User: What is the target, and where does this nanobody sit on it?

Target: MGTVDDALADLPEPGRSCLRHVVAVARSVAPEATEGVSYGMPALKLDGKPLVGVVAAAKHLSIFPFSPAIVEAVAGRLDGYSLSKGTIRFTAEHPLPDSVVEEIVRRRLAEIRP

Starting nanobody: QVQLVESGGGLVQAGGSLRLSCAASGRIDEYYTLGWFRQAPGKERESVAAIILSVDYTHYADSVKGRFTISRDNSKNTVYLQMNSLKPEDTAVYYCAAMDIASAGDDDDLSYWGQGTQVTVSS

Predicted starting complex, target first:
């Protein structure tokens, strides 16, 4: 069990299962990623750099790609979601499509290992 | 460019309280994490508490949960660390940091740090 897994285990449902699924999809794309804390949040890391971060806030869940270019690249696939420069907000009731999570992680991998 | 100035450190008896302040000059966009870190002699710097401005989220190190509270004054560019029930093991230099998570190609390239303020907790 790692830092991200521990942080998610403390969450109430349905957010816990929703974020565990997001992390599982991210790990399927980047199986060698390690767990840590980056920029004050639980995050998967690769080569010492943040890959993706996940947060359960009071009213939403969020994924952090650590890249505004990635948020911009996937924005057209995320109509109906709340986006900002560095974060994508969602809920367990309206989860991110797996294919969008995969694209986020693939694009971030390409930024880390160009 | 952001400059950070810490204040509020000092010497306090175990069980006491201190409130650290960090005043930021320059623009702090919602894409920053604002946080407190600490470094004790002979140890690596560690995260103490952080607030992620783009979401309603705070993070605390396990060693300080329930005793420390991070907060922000929305009308000022100021972040606070309220430290209660202080213990000798809380003795460290405390640093304020602003970390731009929207443009973080590397962990260190977009971060701003204060000079640090000493907190000493006597037994």
């Amino acid at each position: 069990m790692g830092t991200v897994d521990d942080a998610l285990a403390d969450l109430p449902e349905p957010g816990r299962s929703c974020l565990r699924h997001v992390v599982a999809v991210a790990r399927s794309v980047a199986p060698e990623a390690t767990e840590g804390v980056s920029y004050g949040m639980p995050a998967l890391k690769l080569d010492g750099k943040p890959l993706v971060g996940v947060v359960a806030a009071a009213k939403h869940l969020s994924i952090f790609p650590f890249s505004p270019a990635i948020v911009e690249a996937v924005a057209g696939r995320l109509d109906g979601y709340s986006l900002s420069k560095g974060t994508i907000r969602f809920t367990a009731e309206h989860p991110l499509p797996d294919s969008v999570v995969e694209e986020i992680v693939r694009r971030r991998l390409a930024e880390i290992r160009p | 460019q952001v400059q950070l100035v810490e204040s509020g450190g000092g010497l306090v008896q175990a069980g006491g309280s201190l409130r650290l302040s960090c005043a930021a000059s320059g623009r702090i966009d919602e894409y920053y994490t604002l946080g407190w870190f600490r470094q004790a002699p002979g140890k690596e710097r560690e995260s103490v508490a952080a607030i992620i401005l783009s979401v309603d989220y705070t993070h605390y190190a396990d060693s300080v949960k329930g005793r420390f509270t991070i907060s922000r004054d929305n009308s000022k560019n100021t972040v606070y660390l309220q430290m209660n029930s202080l213990k000798p093991e809380d003795t460290a230099v405390y640093y304020c940091a602003a970390m731009d998570i929207a443009s973080a190609g590397d962990d260190d390239d977009l971060s701003y740090w204060g000079q640090g303020t000493q907190v000493t907790v006597s037994s």

Reply: The target is a YdhG-like domain-containing protein. Its site spans strands and loops, with hydrophobic Tyr39, Met41 and Phe64 alongside positively charged Lys85 and Arg89. Every structure and binding effect discussed here is computed, not measured. Numbering runs sequentially along each chain, without an antibody scheme.

User: In the binder's CDR3, Ile101 rests against target Tyr39 and Phe64. What does I101F do?

Reply: It is predicted to bind far better and becomes the running best. Phe101 keeps both partners and adds target Met41, Phe66 and Gly86, so the ring probably fills this hydrophobic patch more completely. Binder Glu30 also gains bonds to target Ser84 and Arg89.

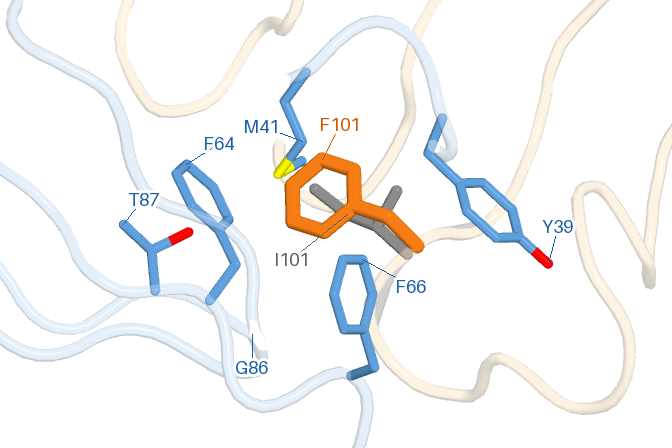
I101F, with the old side chain gray, the new one orange, and target residues including Tyr39, Phe64 and Phe66 blue. The close-ups each come from a single predicted structure, whose polar contacts are dashed; a bond that most other predictions lack is treated as absent in the text.

User: What about E30R, I52F and D106E? Glu30 has those bonds, Ile52 touches target Met41 and Phe64, and Asp106's backbone hydrogen-bonds to target Tyr39.

Reply: The calculation strongly disfavors this design and finds no reliable placement for it. Charge repulsion from target Arg89 or crowding at binder position 52 could contribute.

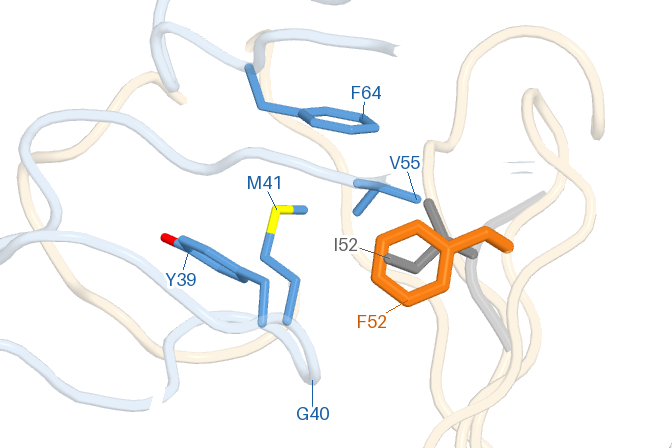
I52F near target Met41 and Phe64.

User: And F101Y, S103A and D107S? Phe101 occupies its patch, Ser103 grazes target Phe66, Pro68 and Lys85, and Asp107 bonds to target Ser38 and Lys45.

Reply: Together they are predicted to be harmful. Tyr101 keeps the same neighbors and Ala103 remains peripheral, but Ser107 has no lasting contact and binder Glu30 loses its bonds. Lost salt bridges or a hydroxyl in hydrophobic surroundings may be responsible.

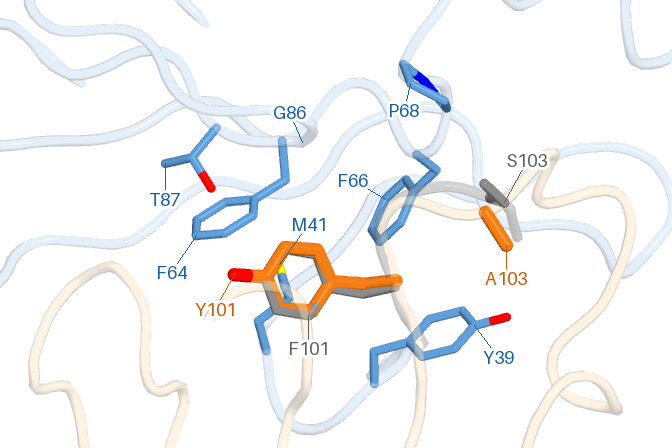
F101Y and S103A with target Tyr39, Phe64, Phe66 and Pro68.

User: In CDR2, His59 lies against target Val37 and Gly40. How does H59N fare?

Reply: It is predicted to be harmless but no improvement, so it is not kept. Asn59 hydrogen-bonds to the backbone of target Gly40, perhaps offsetting lost packing, including that of binder Tyr57 against target Pro42.

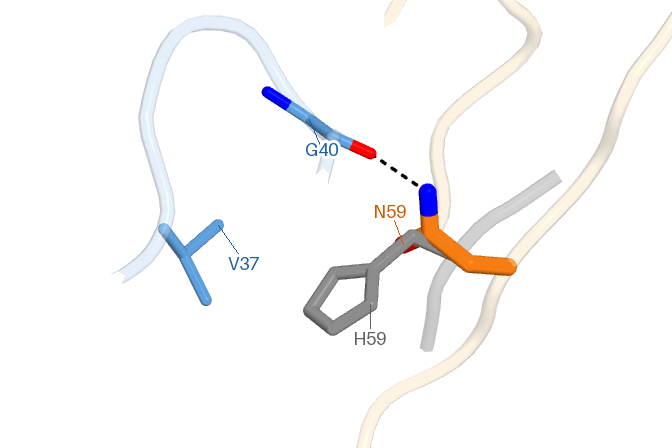
H59N beside target Val37 and Gly40.

User: What of D100H and S103R in CDR3? Asp100 only brushes target Tyr39, and Ser103 has its light contacts.

Reply: This design is predicted to bind worse. His100 remains marginal, Arg103 finds no steady partner, and binder Phe101 loses target Met41. Added positive charge may be unwelcome near target Lys85.

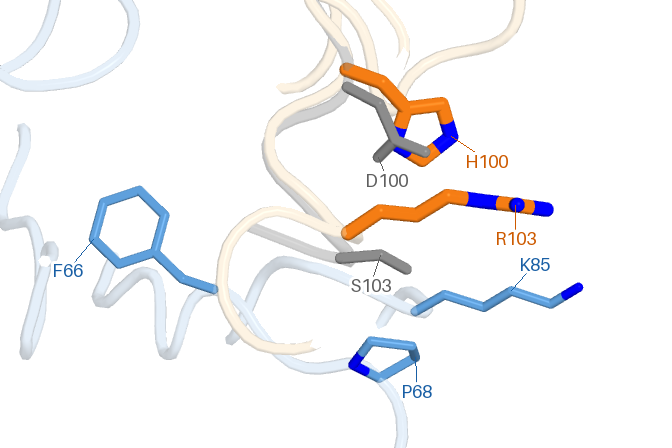
S103R and D100H with target Phe66, Pro68 and Lys85.

User: Suppose H59A comes with A102Y? His59 touches target Val37 and Gly40, while Ala102 touches target Lys85 and pairs backbones with target Ser67.

Reply: The calculation disfavors the pair. Tyr102 reaches target Pro68 and hydrogen-bonds to Lys85, but the backbone pairing disappears, and Ala59 hardly reaches target Gly40. Binder Phe101 and Ala104 also lose contacts, suggesting that the tyrosine displaces CDR3.

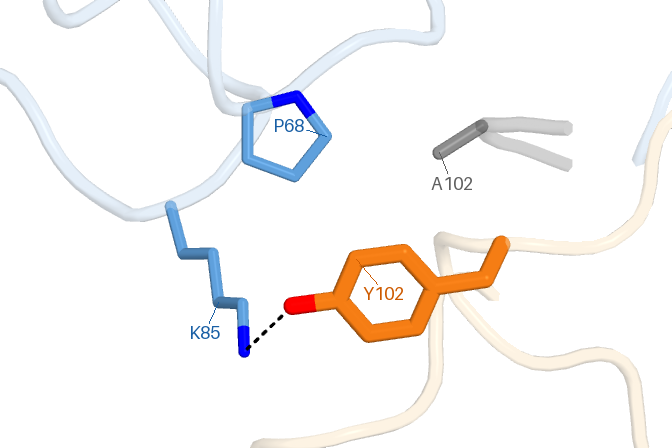
A102Y near target Pro68 and Lys85, with the old binder laid onto the new pose.

User: How about I52V and V55E in CDR2? Ile52 meets target Met41 and Phe64, and binder Val55 meets target His60 and Phe64.

Reply: These edits are predicted to be helpful, and both enter the running best. Val52 retains only target Met41. Glu55 lies against target Val55 and Phe64, hydrogen-bonds to His60 and Ser62, and forms a salt bridge with Arg89. That network plausibly outweighs the bonds binder Ser54 loses, though neither edit appears alone.

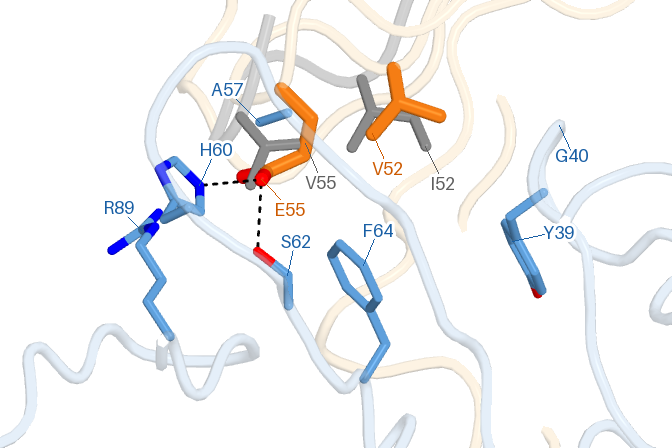
V55E and I52V with target His60, Ser62, Phe64 and Arg89.

User: Binder Asp100 now skims target Tyr39 and Lys85. What happens with D100K?

Reply: The edit is predicted to be harmful. Lys100 still skims Tyr39, but binder Ala102 loses target Ser67 and Lys85. Reversing the charge near that lysine may shift the loop.

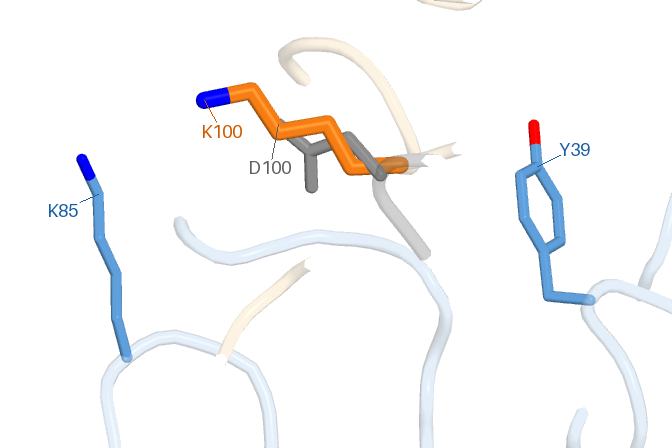
D100K near target Tyr39 and Lys85.

User: And D106L, where CDR3's Asp106 currently has no stable contact?

Reply: The calculation is essentially indifferent, so Asp106 stays. Leu106 only grazes target Phe66, Ser67 and Glu111, probably burying too little surface to matter.

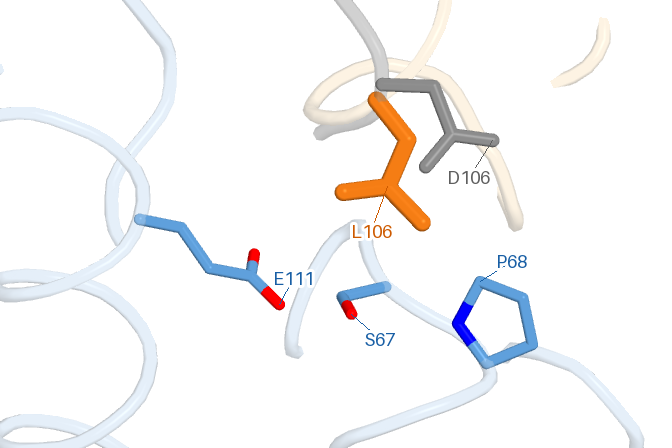
D106L with target Ser67, Pro68 and Glu111.

User: What about E55F, Y57M and A104P? Glu55 holds its polar network, Tyr57 touches target Pro42 and Val55, and Ala104 touches target Tyr39 and Phe66.

Reply: This design is predicted to bind far worse, and its position on the target is uncertain. Phenylalanine cannot replace glutamate's polar bonds, and proline restricts the backbone, so either might contribute.

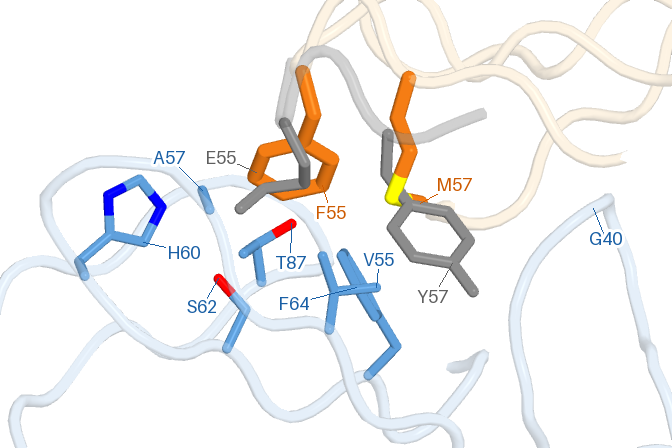
E55F and Y57M near target Val55, His60, Ser62 and Phe64.

User: How do Y31D, E55V and Y57T fare? CDR1's Tyr31 leans on target Lys85, and the other two have the contacts just described.

Reply: The combination is predicted to be harmless, without a gain, and is not kept. Asp31 hydrogen-bonds to target Ser84 and Thr87 and the backbone of Lys85 and Gly86. Binder Val55 keeps only target Phe64, while Thr57 meets target Val55 and Ala57. One polar network gained may balance another lost.

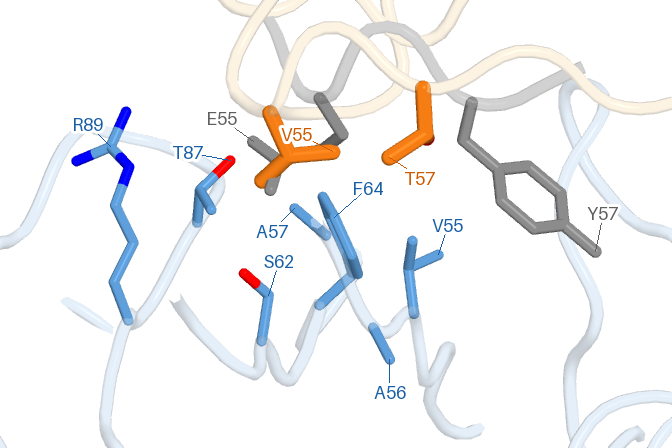
E55V and Y57T with target Val55, Ala57, Phe64 and Arg89.

User: And S54Y, H59I and S103R? Ser54 brushes target Arg89, His59 contacts target Val37, and Ser103 skims target Phe66, Pro68 and Lys85.

Reply: They are predicted to be very harmful. No dependable complex emerges, so contacts cannot explain the result, although two small serines becoming bulky could cause crowding.

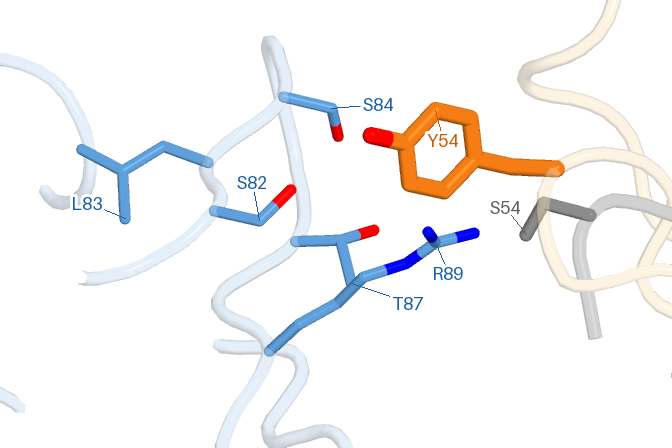
S54Y near target Ser84, Thr87 and Arg89.

User: What does E55Y do alone, given Glu55's bonds to target His60, Ser62 and Arg89?

Reply: The calculation strongly disfavors it. Tyr55 touches target Ala57, His60 and Phe64 and still hydrogen-bonds to Ser62, but the salt bridge and the His60 hydrogen bond vanish. Binder Ala102 also loses its backbone pairing. Lost charge and added bulk probably both matter.

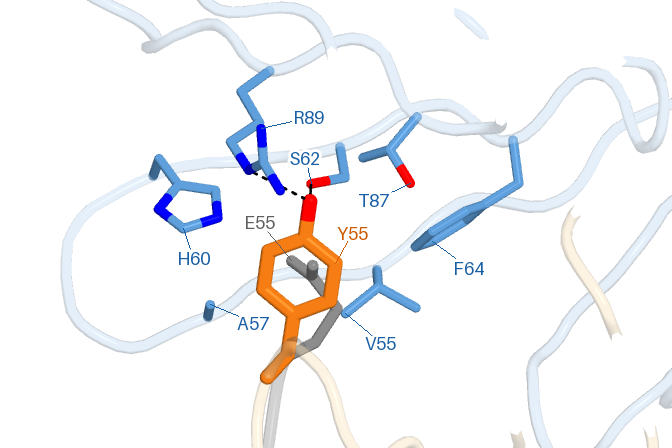
E55Y among target His60, Ser62, Phe64 and Arg89.

User: What of T33N with V52R? CDR1's Thr33 rests on target Tyr39 and hydrogen-bonds to its backbone, while Val52 touches target Met41.

Reply: The pair is predicted to bind far worse, with no trustworthy arrangement to inspect. A long, charged arginine may fit poorly beside the methionine, but the edit at 33 could also be responsible.

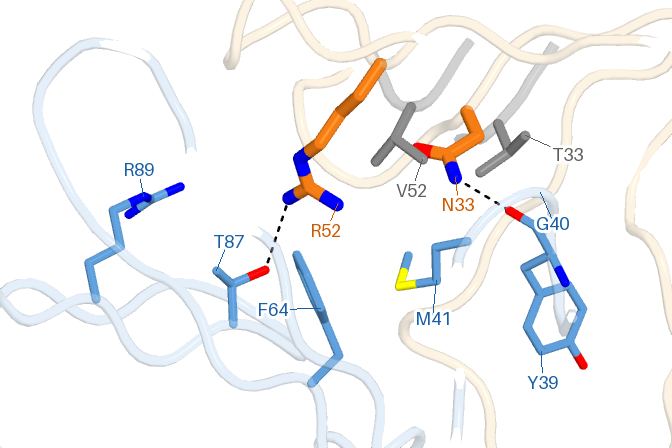
V52R and T33N with target Tyr39, Met41 and Phe64.

User: How about Y31D, L34M and S103D? Tyr31 touches target Lys85, Leu34 has no steady target contact, and Ser103 grazes target Phe66, Pro68 and Lys85.

Reply: The calculation favors this design, which becomes the running best. Asp31 again bonds along the target loop from Ser84 to Thr87, Asp103 settles against target Pro68, and Met34 stays off the interface. Backbone pairing with target Phe66 passes from binder Gly105 to Ala104, and CDR3 gains bonds to target Ser38 and Tyr39. The aspartates plausibly suit the surroundings of target Lys85, but no edit can be credited alone.

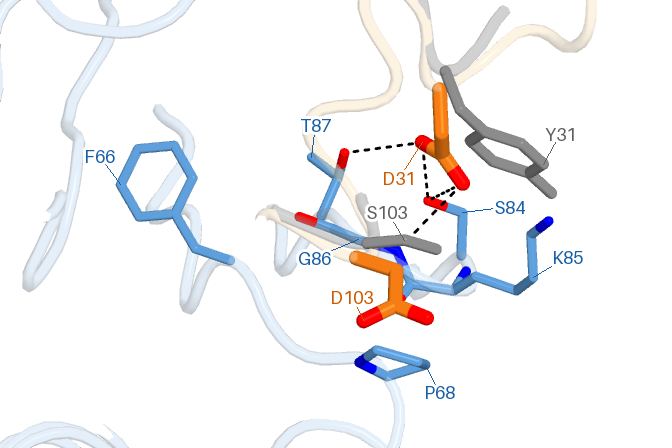
Y31D and S103D with target Pro68, Ser84, Lys85 and Thr87.

User: And E55V, Y57S and D108S? Glu55 has its network, Tyr57 meets target Pro42 and Val55, and Asp108 hydrogen-bonds to target Tyr39's backbone.

Reply: These edits are predicted to be harmful. Binder Val55 retains only target Phe64, Ser57 scarcely reaches target Val55, and Ser108 has no lasting partner. CDR3's newly gained bonds to target Ser38 and Tyr39 also disappear, so the cost is probably shared.

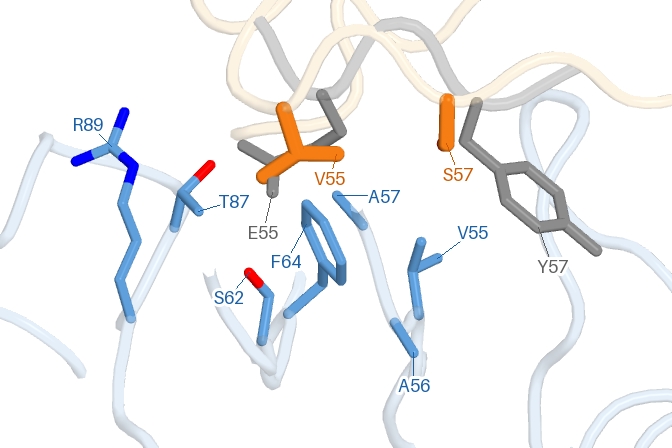
E55V and Y57S near target Val55, Phe64 and Arg89.

User: What about D31E with F101W? Asp31 bonds to the target's Ser84 loop, and Phe101 contacts target Tyr39, Met41, Phe64 and Phe66.

Reply: The design is predicted to bind far worse. Glu31 keeps most of the loop bonds and Trp101 keeps those neighbors, so local contacts explain little. The larger side chains may shift the binder, since its Glu30, Asp106 and Asp107 all lose bonds.

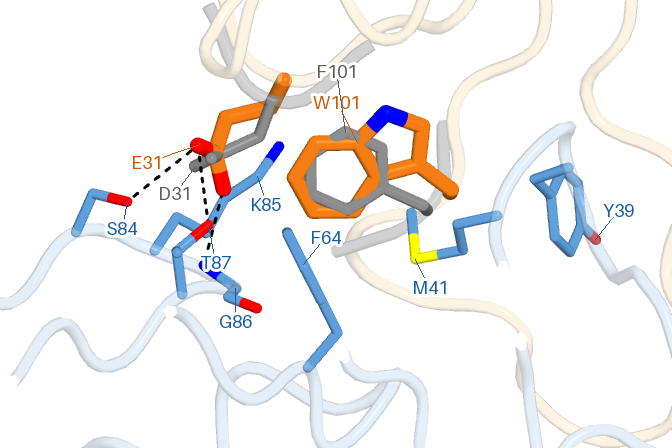
F101W and D31E with target Tyr39, Phe64, Ser84 and Thr87.

User: Which design is best overall, and what does this target want?

Reply: The best carries Y31D, L34M, I52V, V55E, I101F and S103D, and is predicted to bind far better than the start, with a confidently modelled interface.

Its sequence: QVQLVESGGGLVQAGGSLRLSCAASGRIDEDYTMGWFRQAPGKERESVAAIVLSEDYTHYADSVKGRFTISRDNSKNTVYLQMNSLKPEDTAVYYCAAMDFADAGDDDDLSYWGQGTQVTVSS

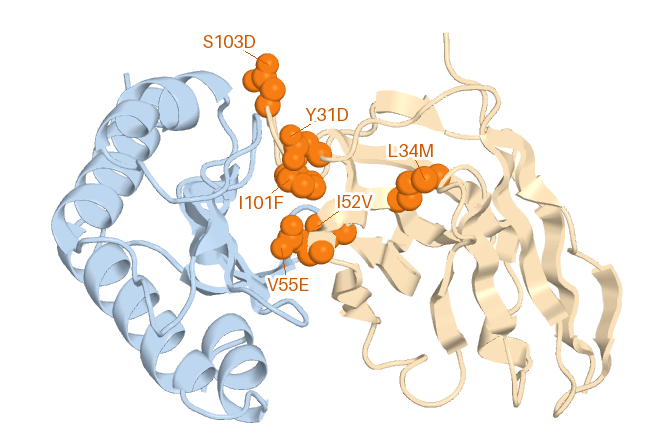
The final complex, with the target pale blue, the binder pale orange, and side chains that differ from the start as orange spheres.

The predictions favor phenylalanine at binder position 101, against target Tyr39, Met41, Phe64 and Phe66. This is the only gain traced to a single edit. Around it, binder Thr33, Met99 and Ala104 cover target Tyr39, a modest aliphatic residue at 52 meets target Met41, and binder Tyr57 covers target Pro42 and Val55.

Beyond that core, they favor acidic binder residues: Glu55 for target His60, Ser62 and Arg89; Asp31 for the Ser84 loop; Glu30 for Arg89; and Asp107 for Ser38 and Lys45. Small residues at binder positions 102 and 104 appear to let CDR3 pair with the target backbone.

They disfavor an aromatic ring at binder position 55 and lysine at 100. Designs that add arginine or enlarge Phe101 are also disfavored, though that lesson is less certain because those edits always come with others.